User: The target is a WxcM-like domain-containing protein from Comamonas: MDPLLLSCGAIVYPSKVIPHAKGNILHGLKRSSPGYIDFGEAYFSMVSCGEVKGWKKHLRMSMNLLVPIGSICFHLEAEDGSSAEKVVLGENHYQRLFVPPGVWMAFEGVGQSTNLLLNIASIEHDPTESVTREFSR

The starting binder is a nanobody: QVQLQESGGGLVQAGGSLRLSCAASGSDISTYMVGWYRQAPGKQRELVAVIIRDEYVYADSVKGRFTISRDNAKNTVYLQMDSLRPEDTAVYYCNARDSIGDGEAYWGQGTQVTVSS

This is the structural model for those sequences.
């Protein structure tokens, strides 16, 4: 699968699942992976079914996002509002979402139970480089 | 701090080619995330091609027809557009973002591309 470039500037990359009798391996991000910028931190975030976190825009942070458990809908907007797109990632559609600086992002739990994302961020958390706004459907 | 100037737009018949240039001044953009957007009347602006570090990514609508490139010695980004179609008619904008530095983004003024049938 080729990477999918979204109008807002985000990119959906294929991500590998290695089947194994004792438990599958879900690849994350390598230093050599497309979309790797730098490593600042990695964290997990959860979102319950029907709940939304965001909107948030980072001025410096690039994000590489994976959803190994459940299903999450990412709402993405170009910095100037000129485009709006949705991407669903989940354990049954295992892909990696790259979100560059400037793109607005919110995420919504779709799975009925645990919905877990991993963000591998290019910088450590810095509240001075991000802005937020209310989500409305 | 960075100024971007697009050039190379114009009127071309379907099936033709154009090469857009985006010359940067003020700072070296060799490490920046650089891309070309386009906006047709009444439509959303869309990213059609981007360079992120050493990776080149294209929108499906232009794959195989458009090629983004940069010449770091000239501090310039290019978009080679081949096999042009009337639906490629738009204002094309260059964008550069210092993704590893301060995150600041810069836009050019835009250059009109018109593809006649």
């Amino acid at each position: 699968m080729d990477p999918l470039l979204l109008s807002c500037g985000a990119i959906v990359y294929p991500s590998k699942v290695i089947p194994h009798a004792k438990g599958n391996i879900l690849h994350g991000l390598k230093r050599s992976s497309p979309g790797y910028i730098d490593f600042g931190e990695a964290y997990f975030s959860m979102v319950s079914c029907g709940e939304v976190k965001g909107w948030k825009k980072h001025l410096r942070m690039s994000m590489n996002l994976l959803v190994p458990i459940g299903s999450i809908c990412f709402h993405l907007e170009a910095e100037d509002g000129s485009s709006a797109e949705k991407v669903v990632l989940g354990e049954n559609h295992y892909q990696r979402l790259f979100v560059p600086p400037g793109v607005w992002m919110a995420f919504e739990g779709v799975g009925q139970s645990t919905n877990l994302l991993l963000n591998i961020a290019s910088i450590e958390h810095d509240p001075t480089e991000s802005v937020t706004r209310e989500f409305s459907r | 701090q960075v100024q971007l100037q697009e050039s190379g737009g114009g009127l071309v018949q379907a099936g033709g080619s154009l090469r857009l240039s985006c010359a940067a001044s003020g700072s070296d953009i060799s490490t920046y995330m650089v891309g070309w957007y386009r906006q047709a009347p009444g439509k959303q602006r869309e990213l059609v091609a981007v360079i992120i570090r050493d990776e080149y990514v294209y929108a499906d609508s232009v794959k195989g027809r458009f090629t983004i490139s940069r010449d770091n010695a000239k501090n310039t980004v290019y978009l080679q557009m081949d096999s042009l179609r009337p639906e490629d008619t738009a204002v094309y904008y260059c964008n550069a973002r210092d993704s590893i530095g301060d995150g600041e983004a810069y836009w050019g003024q835009g250059t009109q591309v018109t593809v006649s049938s």

Where do they meet?

Reply: The site includes hydrophobic target residues in strands (Leu5, Ile11, Phe98) and loops (Ile37, Pro100, Pro101), along with polar ones such as Tyr13 and Glu79. Numbering is sequential along each chain and follows no antibody scheme. All structures and outcomes here are computed, and none is confirmed by experiment.

User: Binder Met33, in CDR1, rests on target Pro100. Should I prioritize M33W?

Reply: Yes, predicted binding rises, and this variant becomes the reference. Trp33 reaches target Ile37, Phe98, Pro100 and Pro101. Its broad ring probably covers enough hydrophobic surface to outweigh two contacts with Pro101 that CDR3 gives up.

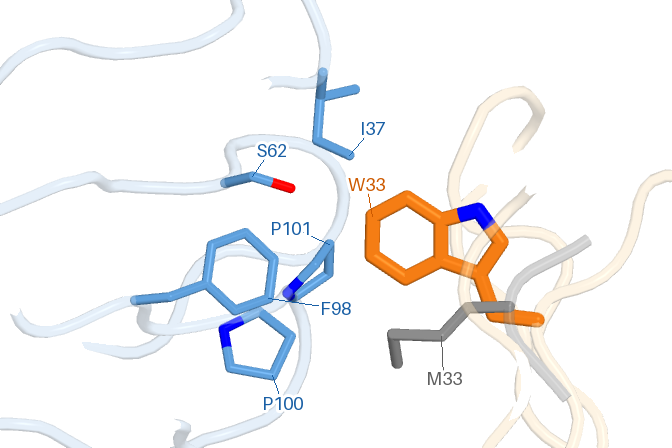
M33W, with the old side chain gray, the new one orange, and target Ile37, Phe98, Pro100 and Pro101 blue. In every panel, a dashed line is a polar contact in that particular model; only those that persist from model to model count as bonds in the text.

User: Binder Arg53, in CDR2, lies against target Ile37 and hydrogen-bonds to its backbone. Does R53L improve binding?

Reply: No, it is predicted to bind far worse. Leucine still touches Ile37, but its side chain cannot donate a hydrogen bond, which suggests that the polar contact matters.

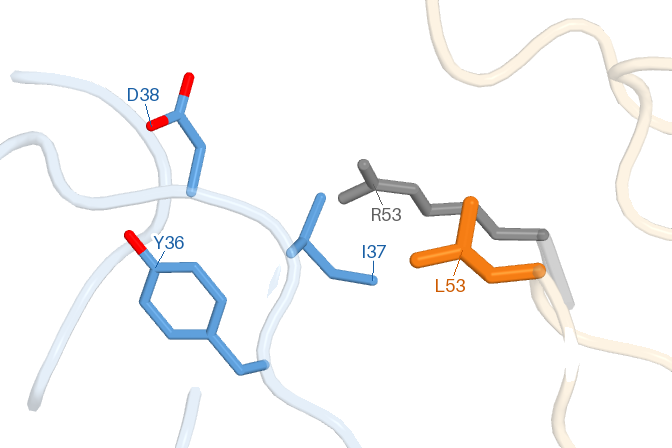
R53L beside target Tyr36, Ile37 and Asp38.

User: Binder Ile52 touches target Phe98, Val57 meets target Leu5 and Ile11, and Gly103 grazes target Leu59 and Arg60. Does binding rise after I52F+V57F+G103K?

Reply: No, computed binding falls sharply. No reliable pose emerges, and this variant alone cannot separate the three replacements.

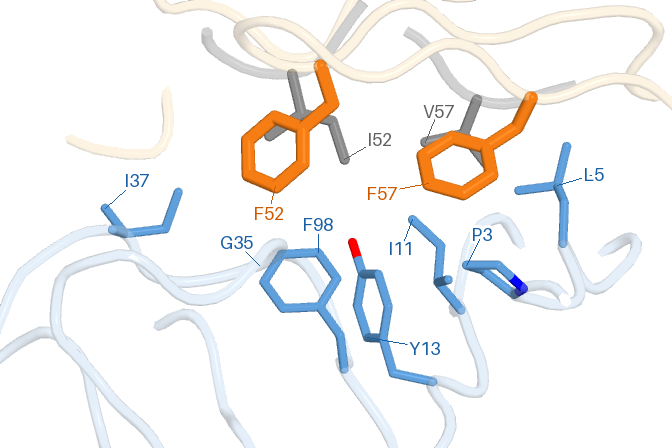
I52F and V57F near target Leu5, Ile11 and Phe98.

User: Binder Arg97, in CDR3, forms a salt bridge with target Glu79 and leans on Pro101. Would R97Y be worth keeping?

Reply: No, expected binding declines steeply. The pose is uncertain, but tyrosine has no positive charge to pair with Glu79, a likely cause.

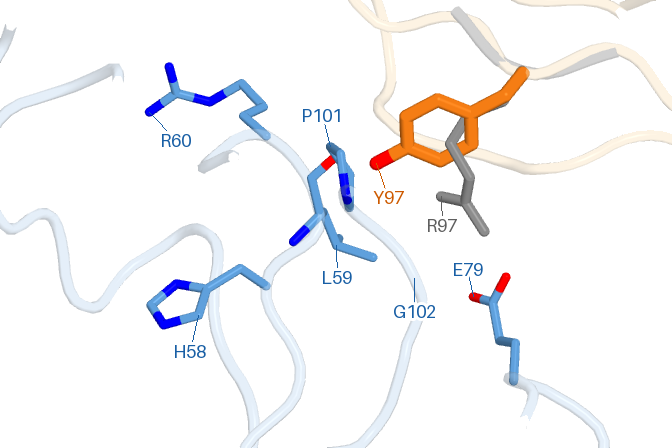
R97Y, laid onto the earlier design's pose, near target Glu79 and Pro101.

User: Does I52F alone, at the CDR2 contact with target Phe98, make the binder less effective?

Reply: Yes, far less effective in the prediction, with no dependable pose. The rigid ring may not fit where isoleucine does. This replacement could account for the earlier triple's decline, though its partners may also do harm.

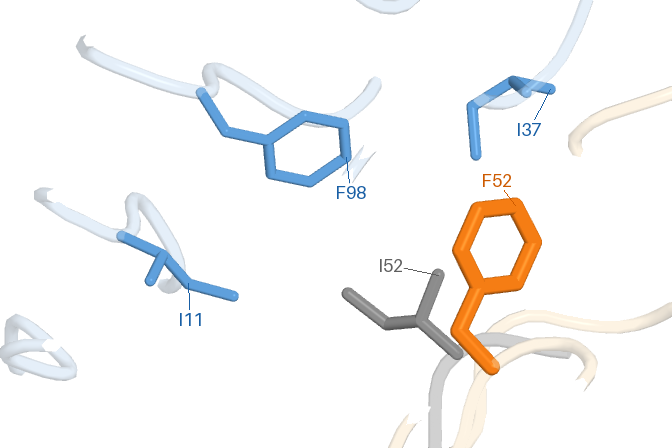
I52F near target Ile11, Ile37 and Phe98.

User: Binder Ala59, in CDR2, only brushes target Leu5. Would A59L make binding worse or better?

Reply: Worse, as modelled. Leucine also makes only marginal contact with Leu5, so the contacts do not explain the drop.

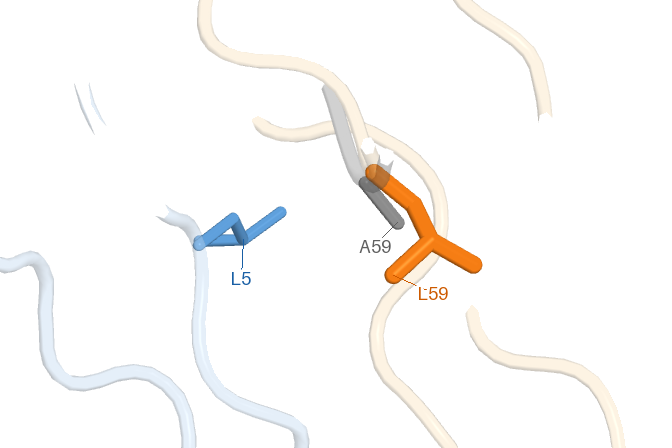
A59L beside target Leu5.

User: Binder Gly103, in CDR3, sits at the fringe of target Leu59 and Arg60. Should I prioritize G103P?

Reply: No, predicted binding falls a long way, and the binder cannot be placed reliably. Proline may forbid a loop shape that glycine allows.

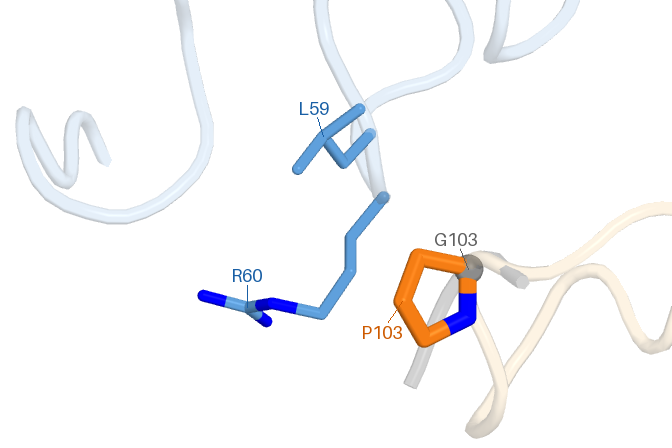
G103P near target Leu59 and Arg60.

User: Binder Val57, in CDR2, nestles against target Leu5 and Ile11. Does V57R help?

Reply: No, computed binding is much weaker. Arginine touches target Pro3 and Leu5 but leaves Ile11, and binder Leu47 loses its backbone hydrogen bond with target Ser7, among other framework shifts. A long, charged side chain seems ill suited to this hydrophobic patch.

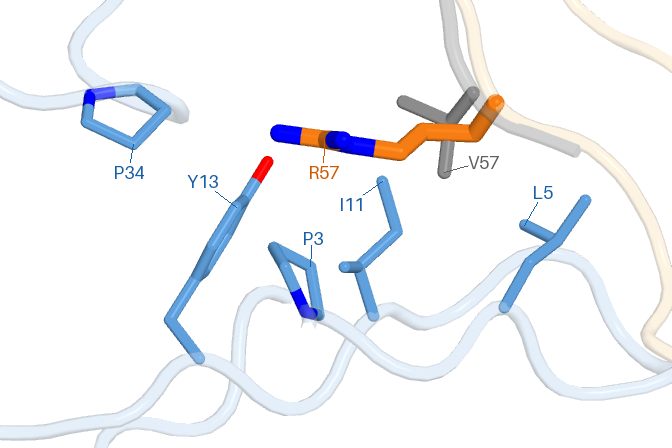
V57R near target Pro3, Leu5 and Ile11.

User: Binder Trp33 covers the patch around target Phe98, while binder Ala59 and Gly103 hardly reach the target. Does binding rise after W33T+A59I+G103L?

Reply: No, it is predicted to fall heavily, with no trustworthy pose. Losing the ring or the flexible glycine could contribute, but neither is isolated here.

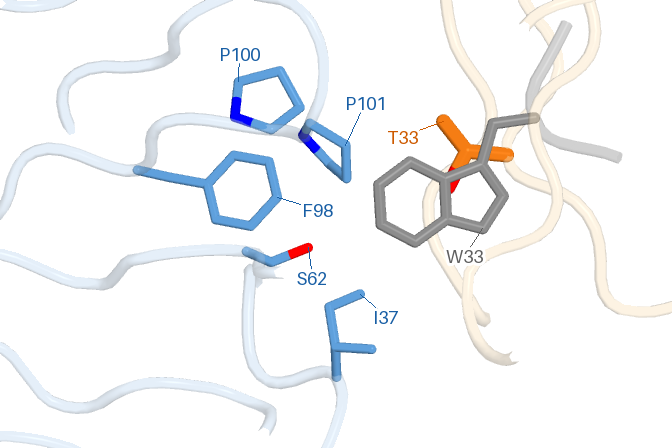
W33T near target Ile37, Phe98, Pro100 and Pro101.

User: Binder Asp102, in CDR3, skims target Arg60. Would D102T be worth keeping?

Reply: Yes, modelled binding improves, and the reference now carries M33W+D102T. Threonine also scarcely reaches Arg60, so the contacts leave the gain unexplained.

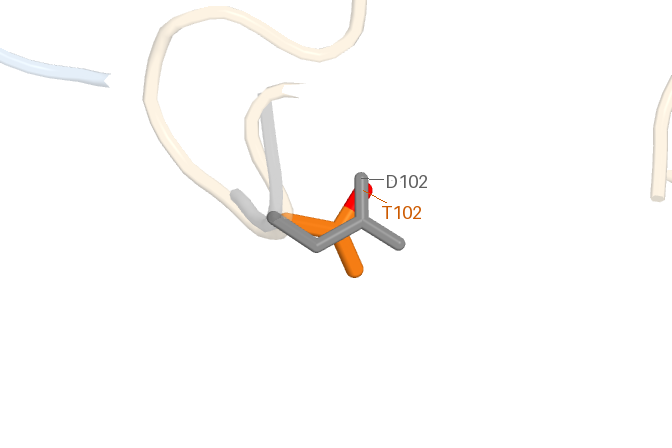
D102T, with no target residue close enough to be drawn.

User: Binder Ser99, in CDR3, lightly touches target Leu59, Arg60 and Pro101. Does S99Y make the binder less effective?

Reply: Yes, predicted binding is much weaker. Tyr99 settles on target Ile37 and Pro101, while binder Trp33 loses both, along with target Phe98. The two large rings may compete for one surface.

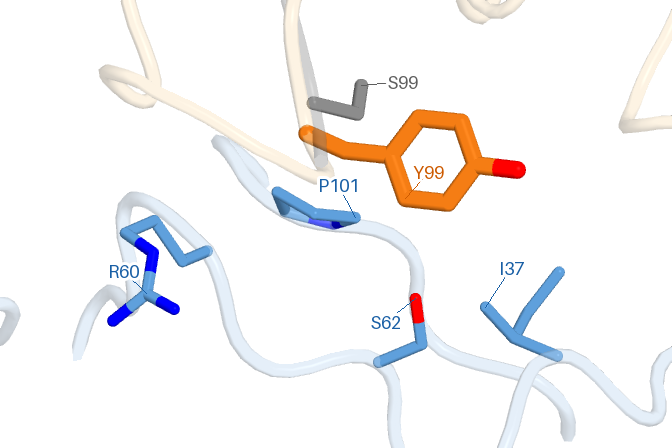
S99Y near target Ile37, Arg60 and Pro101.

User: Binder Glu55, in CDR2, rests on target Tyr13 and Pro34 and hydrogen-bonds to Tyr13 and the Gly35 backbone. Would E55Y be worse or better?

Reply: Far worse, by prediction. Tyrosine keeps Pro34 but bonds to the backbone of target Ser32 and Ser33 instead, and binder Leu47 loses its bond to target Ser7. The ring may shift how the binder sits.

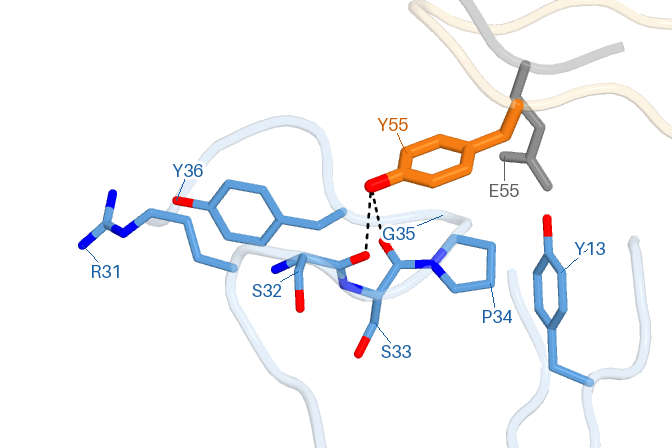
E55Y near target Tyr13, Ser32, Ser33 and Pro34.

User: Should I prioritize E55S, which shortens that same partner of target Tyr13?

Reply: No, on this reference expected binding drops sharply. Serine loses the hydrogen bonds and just grazes target Pro34 and Gly35, while binder Trp33 slips off target Ile37, Phe98 and Pro101. Glutamate may steady the pose that tryptophan needs.

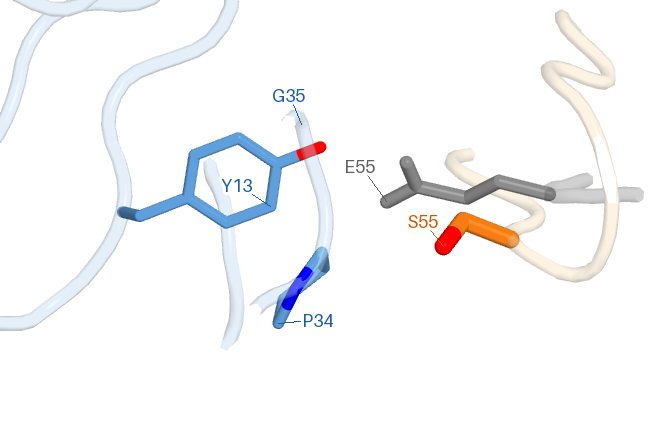
E55S near target Tyr13, Pro34 and Gly35.

User: Back at binder Arg97, which pairs with target Glu79, does R97T improve binding?

Reply: No, it is computed to bind far worse, and its pose is unresolved. Both a large and a small neutral residue fare badly here, which points to the salt bridge.

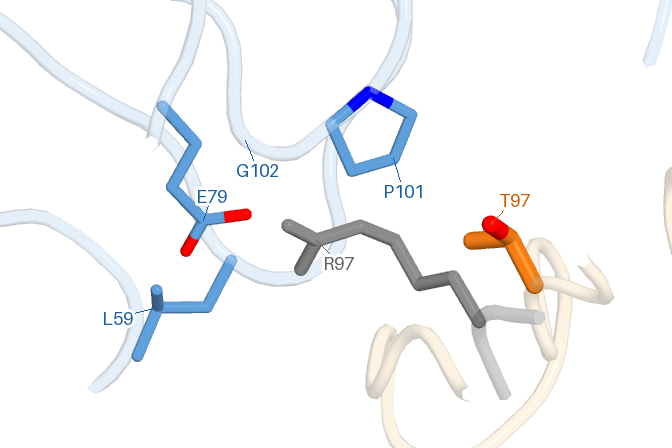
R97T near target Leu59, Glu79 and Pro101.

User: Binder Ser99 still makes only glancing contacts around target Pro101. Does binding rise after S99L?

Reply: No, predicted binding stays about flat, so the reference stands. Leucine gains target Ile37 and Pro101, and binder Arg97 bonds to the Pro101 backbone, but binder Trp33 loses the same contacts as with S99Y. Gains and losses plausibly cancel, with leucine fitting more easily than tyrosine.

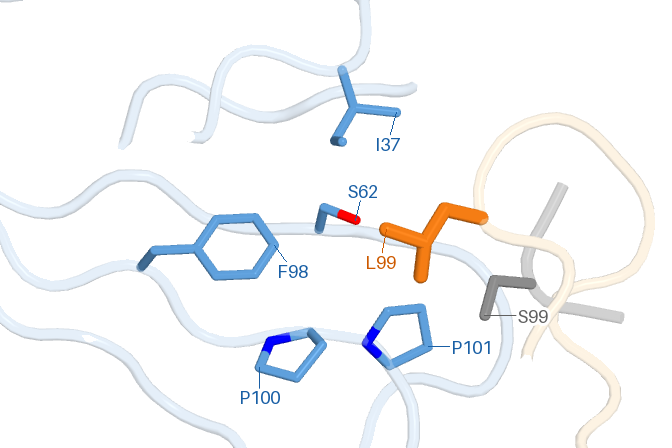
S99L near target Ile37, Phe98 and Pro101.

User: Binder Glu55 bonds to target Tyr13, Val57 meets target Leu5 and Ile11, and Gly103 skirts target Leu59 and Arg60. Would E55P+V57I+G103M be worth keeping?

Reply: No, modelled binding declines greatly, and no credible pose is available to assign blame. Every variant replacing Gly103 shares this result, though only G103P does so alone.

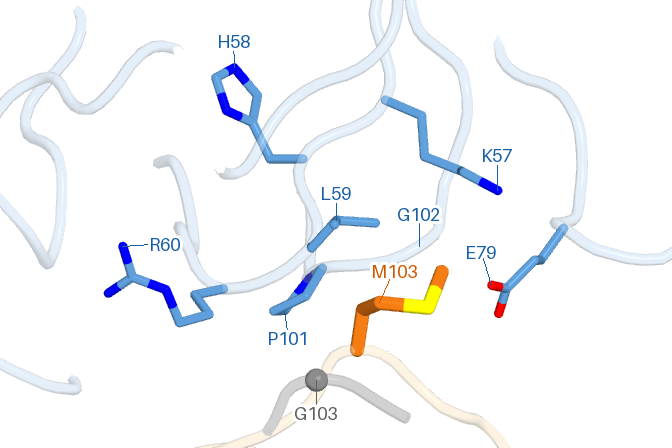
G103M near target Leu59, Arg60 and Glu79.

User: Binder Trp33 touches target Ile37, Phe98 and Pro101, Val57 touches target Leu5 and Ile11, and Ala59 brushes that leucine. Does W33M+V57K+A59M make the binder less effective?

Reply: Yes, much less, according to the prediction. Met33 contacts target Pro100, Lys57 keeps only Leu5, and Met59 adds little. Binder Leu47 leaves target Ser7, and binder Lys63 loses a salt bridge with target Asp2. The charge at 57 echoes V57R, but its share is uncertain.

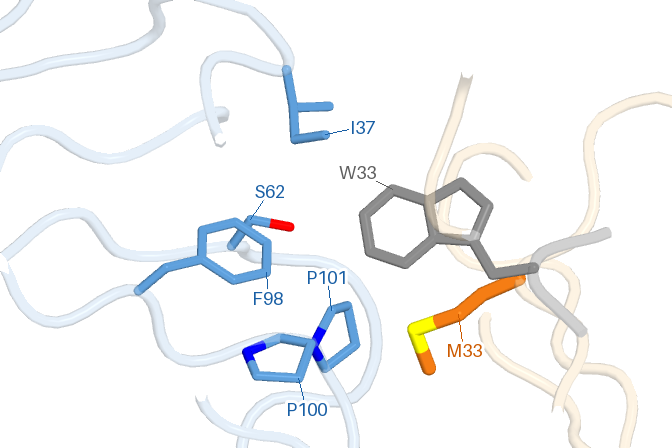
W33M near target Ile37, Phe98, Pro100 and Pro101.

User: Binder Trp33 holds that same patch, Glu55 bonds to target Tyr13 and Gly35, and Ser99 grazes target Pro101. Would W33M+E55S+S99L be worse or better?

Reply: Better in predicted binding, and it becomes the reference. Met33 lies on target Gly9 and Pro100, Ser55 on target Pro34, and Leu99 on target Ile37 and Pro101. Binder Arg53 and Arg97 gain bonds to the backbone of target Tyr36 and Pro101, respectively, although binder Leu47 loses its bond to target Ser7.

Alongside Trp33, E55S is very harmful and S99L neutral, so the replacements appear to depend on one another. Flexible methionine may leave room for leucine and remove the need for glutamate's support.

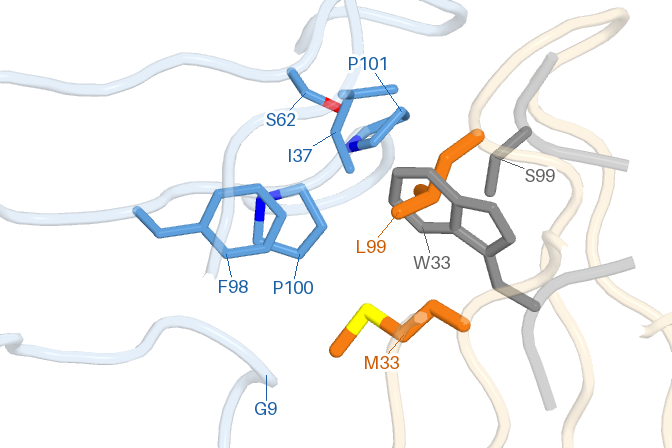
W33M and S99L near target Gly9, Ile37, Pro100 and Pro101.

User: Which design ranks highest overall?

Reply: This last one, which is predicted to bind far better than the start. With Met33 restored, it differs from the start by E55S+S99L+D102T: QVQLQESGGGLVQAGGSLRLSCAASGSDISTYMVGWYRQAPGKQRELVAVIIRDSYVYADSVKGRFTISRDNAKNTVYLQMDSLRPEDTAVYYCNARDLIGTGEAYWGQGTQVTVSS

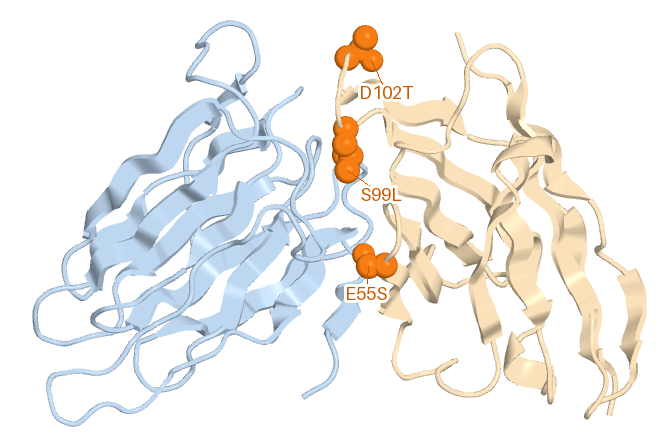
The whole final complex, with the target pale blue, the binder pale orange and the side chains that differ from the start as orange spheres.

User: What does this target want from a binder?

Reply: The predictions favor moderately sized hydrophobic side chains: binder Leu47, Val50 and Val57 on target Leu5, Ile52 on target Phe98, and Met33 with Leu99 across target Ile37, Pro100 and Pro101. They also favor two binder arginines, Arg97 for the salt bridge with target Glu79 and Arg53 for a hydrogen bond to the target backbone. In CDR3, Thr102 is preferred to aspartate for unclear reasons, and Gly103 is best retained.

They disfavor aromatic rings at binder positions 52, 55 and 99, positive charge at 57 and leucine at 59, at least in the backgrounds tried. Positions 33, 55 and 99 are best chosen together: tryptophan at 33 does well with Glu55, while methionine with Ser55 and Leu99 gives the strongest predicted binding.